The starting design is a 79-residue helical minibinder that rests its first two helices against a bacterial Rieske (2Fe-2S) protein.

Target: MSEFVAVAQADSVAEGEGRTVEVRGRRFALWRVEGAFHAIDDACPHRGGPLGAGVLQDGRVHCPLHGWAFDPRTGACLSNPERPVACYPTKVEDGVVWIDLQSSQNV

Starting design: GGEEEEEREEFARYEKFVFERIMKYINSKDRERGLKWGIRQLRIWLRYAPLSPEEREKKRRMLEEVRREREAVRRRKAQ

Co-folded model of the target and the binder:
Amino acid sequence: MSEFVAVAQADSVAEGEGRTVEVRGRRFALWRVEGAFHAIDDACPHRGGPLGAGVLQDGRVHCPLHGWAFDPRTGACLSNPERPVACYPTKVEDGVVWIDLQSSQNV
Amino acid sequence: GGEEEEEREEFARYEKFVFERIMKYINSKDRERGLKWGIRQLRIWLRYAPLSPEEREKKRRMLEEVRREREAVRRRKAQ
């Protein structure tokens, strides 16, 4: 069952930018890439760095601590394929970004 | 332990890589972008990175310096 929760105003996140959002005690990295929003777990599996505070380069989110690279669309870790993060469906309704907390996917 | 020292070494290598790239922007026509990136990165490192007290103090001073420089750049553009 899906469980969408509101996490941000869509116009508060510029193209190519991301941010850490917190809802119900859980932290997510919300990234805007090519007009679409993507949500992944915020904690890098390496040492817990906040992926929402990272840098987007060549379509990949880099953890600000050690630079591990993640595909924000899928949660795949290009730096270590055995250590992905969960990704979550998103939608925008009435200018608000929503994340589905129950439909996570690990790749 | 050895794992903590290895993590600090790994962070130091990435820190050097990021710092060098930020400095390229600061020394180019993209100076304000480099200053903005530097401020953001220093704030993240001060909050999350495994810093010694000396490293933390150095980064705090650097953050203050970069903020002052960015403000000076913005004031010149506004004139």

All structures and binding outcomes here are computational estimates, and none has been measured.

On binder helix 1, E7 lies against target R47 and H66, E10 against target H66, and F11 against target L65. Binder Y14 covers target P64, H66 and G67, and binder R21 hydrogen-bonds to target Q57.

On binder helix 2, W37 meets target V55, I44 meets target A53 and P64, and R40 and W45 hydrogen-bond to the target backbone at G54 and P64, respectively. Target R27 bonds to binder Y48 but also sits near the like charge of binder R47.

Q: What happens when the binder takes the edits E10G, F17L, W37F and Y48R?

A: The predicted effect is large and positive. Binder R48 trades the tyrosine's contacts with target R27 and P50 for a hydrogen bond to the target's R47 backbone and contact with its L65. Binder L17 reaches target Q57 and H62, where phenylalanine had no lasting partner, and binder F37 stays on target V55.

Binder G10 only grazes target H66 and G67, perhaps letting the helix settle closer. Binder Y14 shifts from target H66 toward G54 and V55, binder Y25 bonds to target E17, and binder F11 and I44 loosen from target L65 and A53, respectively. No single edit can take the credit, and all four carry forward as the best design so far.

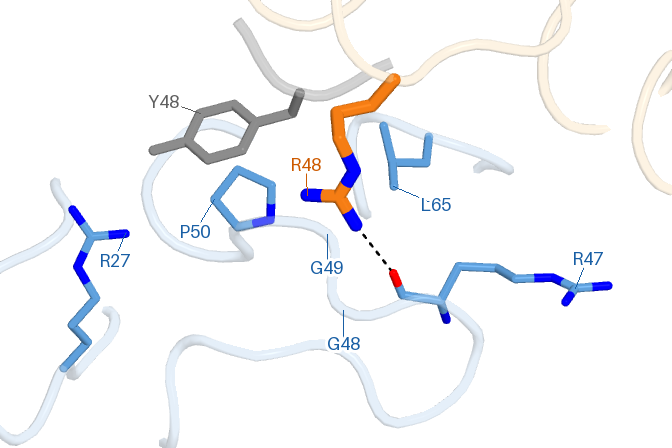
Y48R near target R27, R47, P50 and L65, with the old side chain gray, the new one orange and target residues blue. Here and below, any dashes link polar atoms that lie close in one sampled model; the description keeps to bonds found in a majority of the models.

Q: How do R21E, R40L and I44L fare?

A: Their predicted effect is strongly negative, and they are dropped. Binder R21 had bonded to the target's L56 backbone, while binder R40 and I44 touched target A53 and P64. The variant cannot be placed reliably on the target. One possible cause is that glutamate cannot donate a hydrogen bond as arginine does.

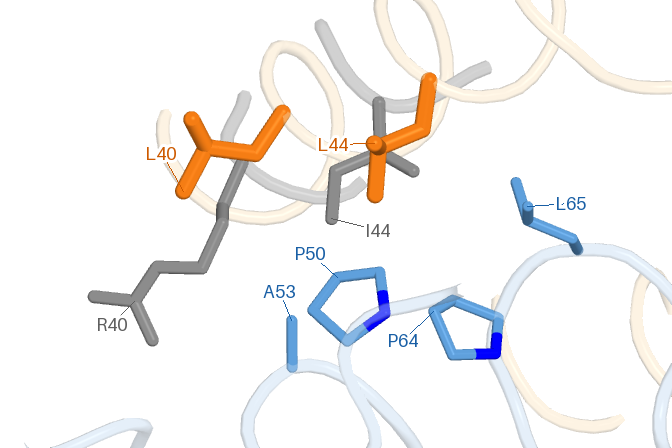
I44L and R40L beside target P50, A53, P64 and L65.

Q: What about E7S, Y14W, Y25K and R33K?

A: The prediction is sharply negative, with no dependable binding position. The edits disturb binder E7's salt bridge to target R47, binder Y14's broad footprint, and the links from binder Y25 and R33 to target E17. Serine has no charge, and tryptophan may be too bulky.

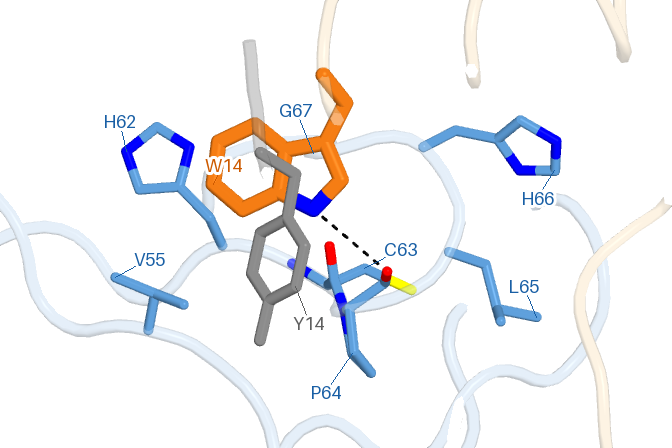
Y14W with target V55 and H62 through G67.

Q: What do V18A, I22V and G38L do?

A: They have a positive predicted effect, and this variant becomes the best design so far. The contacts do not explain why: binder A18 only brushes target V55, as valine did, and binder positions 22 and 38 still make no lasting contact. The binder's own helices may fit together better.

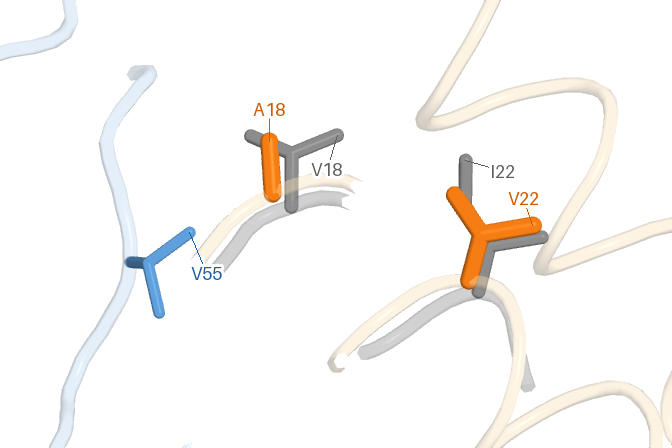
V18A and I22V with target V55.

Q: How does that design respond to Y14Q, F37Y and R40Y?

A: The predicted effect is heavily negative, and the pose becomes uncertain. Binder Y14 had spanned target G54, V55, H62, C63, P64 and G67, a surface glutamine probably cannot cover. The other edits put tyrosines by the target's nonpolar V55 and A53 and may contribute.

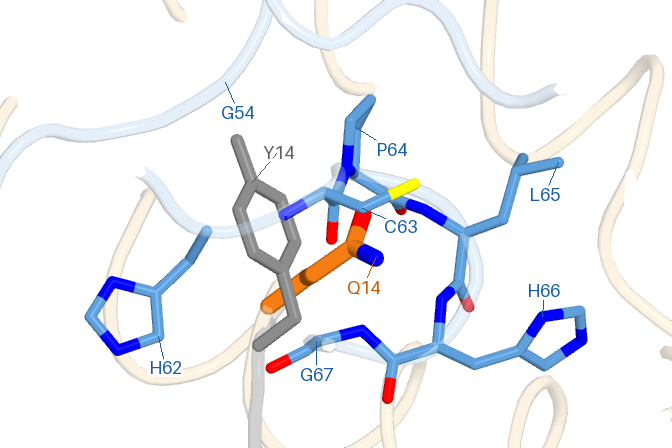
Y14Q laid onto the earlier pose, with target G54 and H62 through G67.

Q: What follows from L17K, R33I, I44L and R48Y?

A: A large negative effect is predicted, with no trustworthy pose. Binder L17 had rested on target Q57 and H62, and binder I44 on target P64. Isoleucine cannot keep binder R33's salt bridge to target E17, and tyrosine may fit poorly where binder R48 bonded to the target's R47 and G48 backbone.

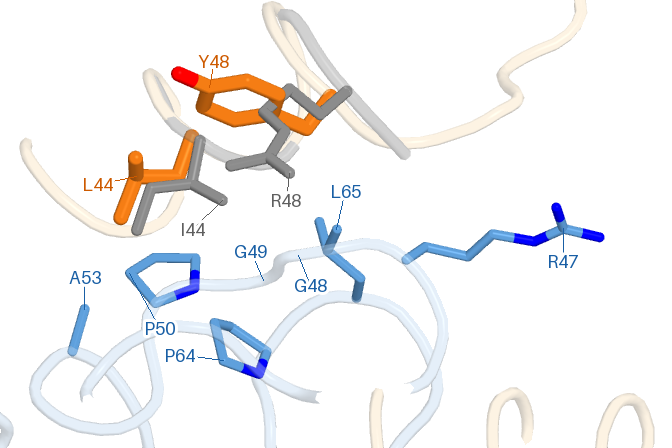
R48Y and I44L laid onto the earlier pose, with target R47 through P50, A53, P64 and L65.

Q: And E7R, G10N and R33E?

A: This variant's predicted effect is strongly negative, and its placement is unresolved. Binder E7 had paired with target R47, and binder R33 with target E17, so reversing both charges probably turns attraction into repulsion. Asparagine may also crowd target H66.

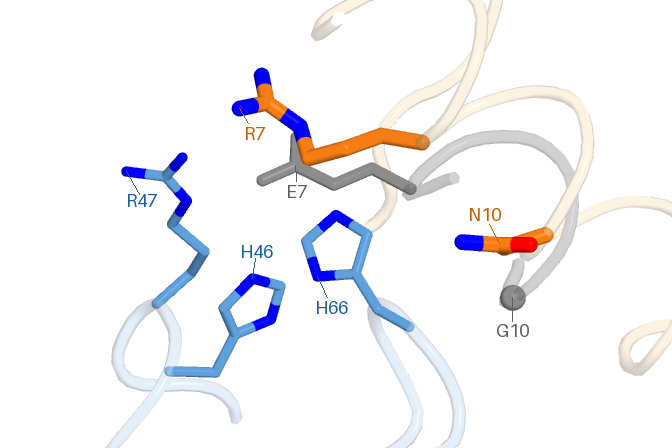
E7R and G10N laid onto the earlier pose, with target H46, R47 and H66.

Q: Where do Y14L, Q41I and A49F lead?

A: They lead to a large negative predicted effect and no clear pose. The binder gives up Y14's ring and the Q41 amide that bonded to the target's A53 backbone. Phenylalanine might also lack room where binder A49 skimmed target L65.

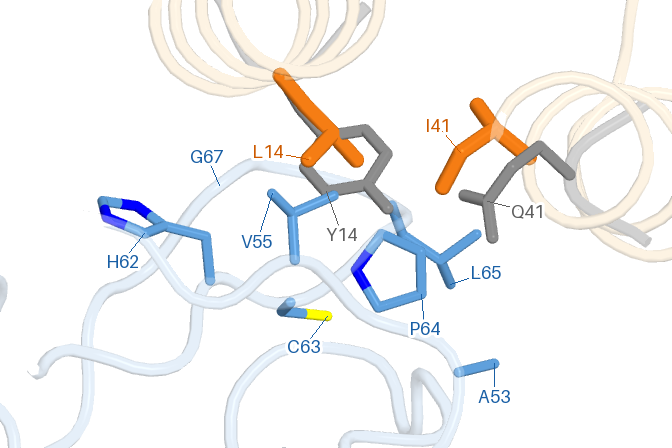
Y14L and Q41I with target A53, V55, H62 through L65, and G67.

Q: What is the result of G10L, F11S and Y14F?

A: The predicted effect is very negative. Binder F14 keeps most of the tyrosine's neighbours but loses target G54. Binder L10 now presses on target H66, and binder S11, like the phenylalanine before it, makes only glancing contact. Binder R40 gains a bond to the target's A53 backbone, but binder R48 loses its bond to target G48 and binder P50 leaves target H66. Added bulk at position 10 or the missing hydroxyl could be shifting the fit.

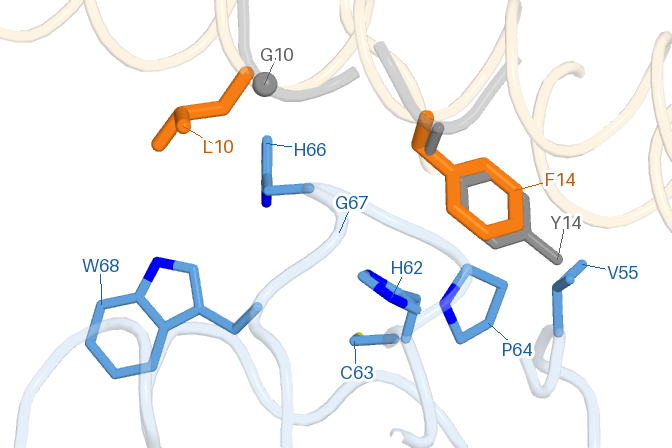
Y14F and G10L with target V55, H62, P64, H66 and W68.

Q: How do E7A, W45Y and R48F compare with the best design so far?

A: The comparison is strongly negative, and no reliable complex is predicted. Alanine cannot reproduce binder E7's bonds to target H46 and R47, nor phenylalanine the backbone bonds of binder R48. Tyrosine may miss the target's P64 backbone, to which binder W45 had bonded.

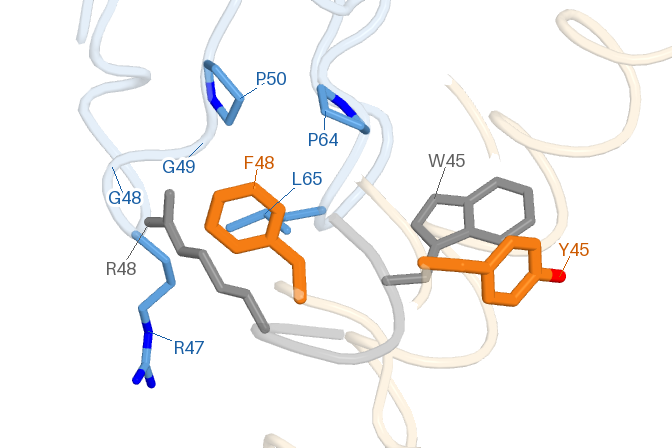
R48F and W45Y with target R47 through P50, P64 and L65.

Q: What if the edits are Y14E, R48E and P50R?

A: The predicted effect is negative by a wide margin, leaving the pose in doubt. A charge replaces binder Y14's ring on a largely uncharged patch, which is probably costly. Glutamate cannot donate binder R48's hydrogen bonds, and the binder proline that touched target H66 is gone.

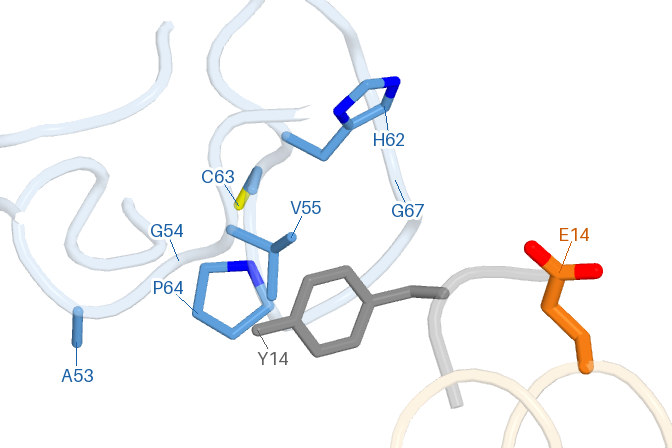
Y14E laid onto the earlier pose, with target A53 through V55, H62 through P64, and G67.

Q: What comes of R21V, R48E and P50I?

A: The prediction is again strongly negative, without a settled pose. Binder R21 and R48 had both bonded to the target backbone, and neither new side chain can donate such a bond. Replacing binder P50 beside target H66 may add to the cost.

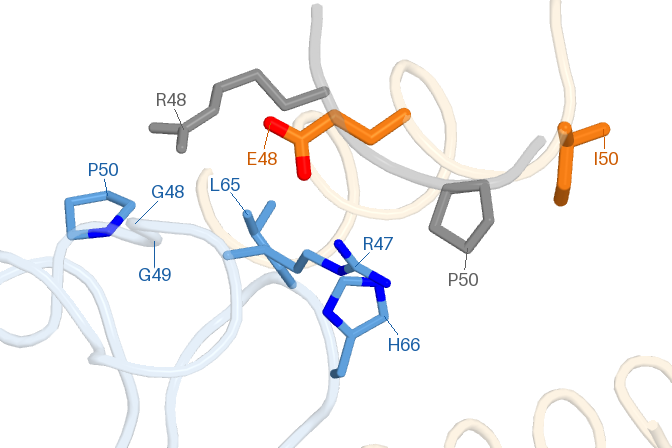
R48E and P50I laid onto the earlier pose, with target R47 through P50, L65 and H66.

Q: How does a variant with E6R, F19Y and R67E behave?

A: Its predicted effect is about neutral, and it is not kept. None of these binder positions steadily touches the target before or after. Nearby, binder E3 swaps a salt bridge with target R47 for a hydrogen bond to target H46.

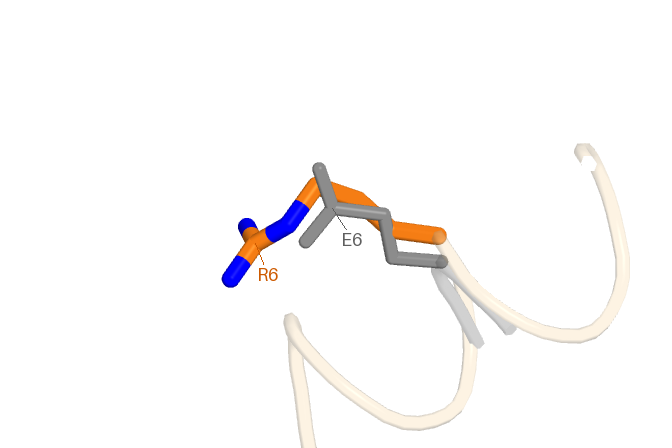
E6R, with no target residue close enough to draw.

Q: What do F11W, R40W and W45M bring?

A: They bring a large negative predicted effect and an uncertain placement. Methionine lacks the ring NH with which binder W45 bonded to the target's P64 backbone. Binder F11 and R40 had only light contact, near target L65 and A53, and tryptophans may not fit there.

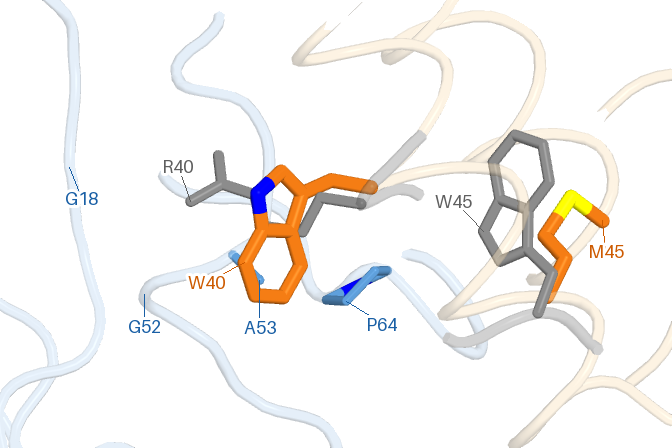
R40W and W45M laid onto the earlier pose, with target G18, G52, A53 and P64.

Q: What about G10L, L17T and P50Q?

A: The predicted effect is steeply negative, and no convincing pose emerges. Threonine may fall short of target Q57 and H62, which binder L17 reached. Both other edits sit by target H66, where leucine may again need more room than glycine.

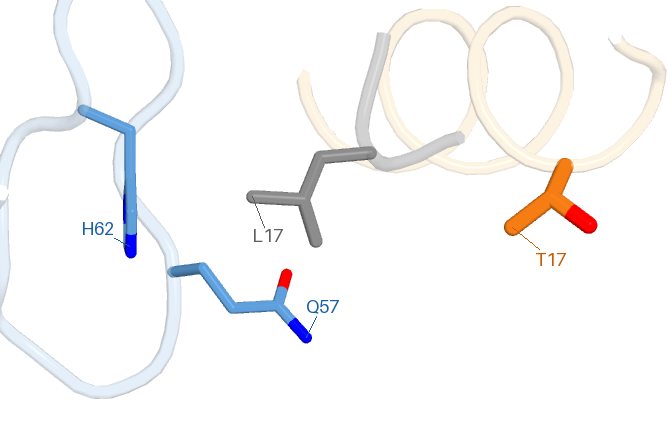
L17T laid onto the earlier pose, with target Q57 and H62.

Q: How do E3F, A18M and Y25H turn out?

A: Their predicted effect is negative. Binder F3 loses the salt bridge to target R47, and binder H25 merely brushes target E17, where tyrosine made a hydrogen bond. Binder M18 still only grazes target V55. Binder I44, R48 and P50 also lose their links to target P64, R47 and H66, respectively, suggesting a wider shift.

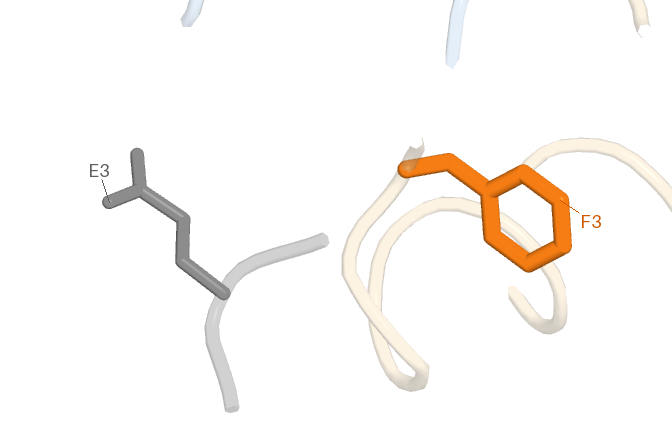
E3F with the old binder laid onto the new pose and no target residue close enough to draw.

Q: What happens with K29G, R47A, R48M and K58E?

A: The predicted effect is roughly neutral, so the best design so far stands. Binder M48 loses the arginine's backbone bonds but stays against target L65, while binder I44 gains contact with target P50. The other edited positions have no lasting target partner. A long, flexible side chain at binder position 48 may therefore matter more than its hydrogen bonds.

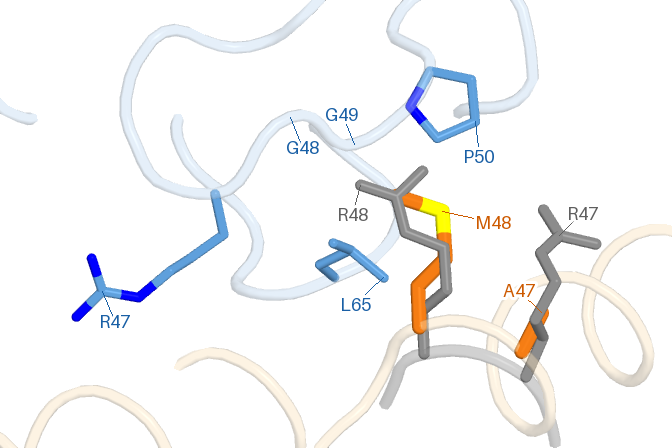
R48M and R47A with target R47 through P50 and L65.

The best design overall carries E10G, F17L, V18A, I22V, W37F, G38L and Y48R, and its predicted gain over the start is large.

Final design: GGEEEEEREGFARYEKLAFERVMKYINSKDRERGLKFLIRQLRIWLRRAPLSPEEREKKRRMLEEVRREREAVRRRKAQ

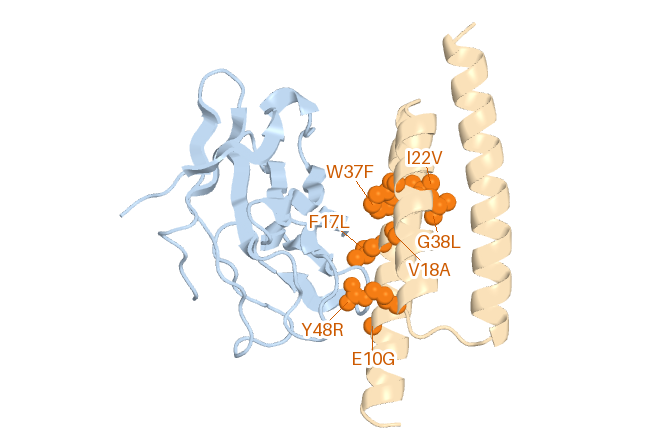
The final complex, with the target pale blue, the binder pale orange and side chains that differ from the start as orange spheres.

The predictions favor a binder built around Y14, lying across the target's G54, V55, H62 to P64, and G67. Around it they favor nonpolar binder side chains: L17 on target Q57 and H62, F37 on target V55, I44 on target P64, and P50 on target H66. Binder position 48 appears to suit a long, flexible side chain reaching target L65, whether arginine or methionine.

They also favor matched charges, with binder E3 and E7 facing target R47, and binder R33, helped by Y25, facing target E17. Hydrogen-bond donors at binder R21, Q41 and W45 meet the target backbone at L56, A53 and P64.

Because the edits come in groups, the cautions are inferences. The predictions argue against replacing binder Y14, enlarging G10, reversing the paired charges, removing those donors, or putting an aromatic or acidic residue at position 48.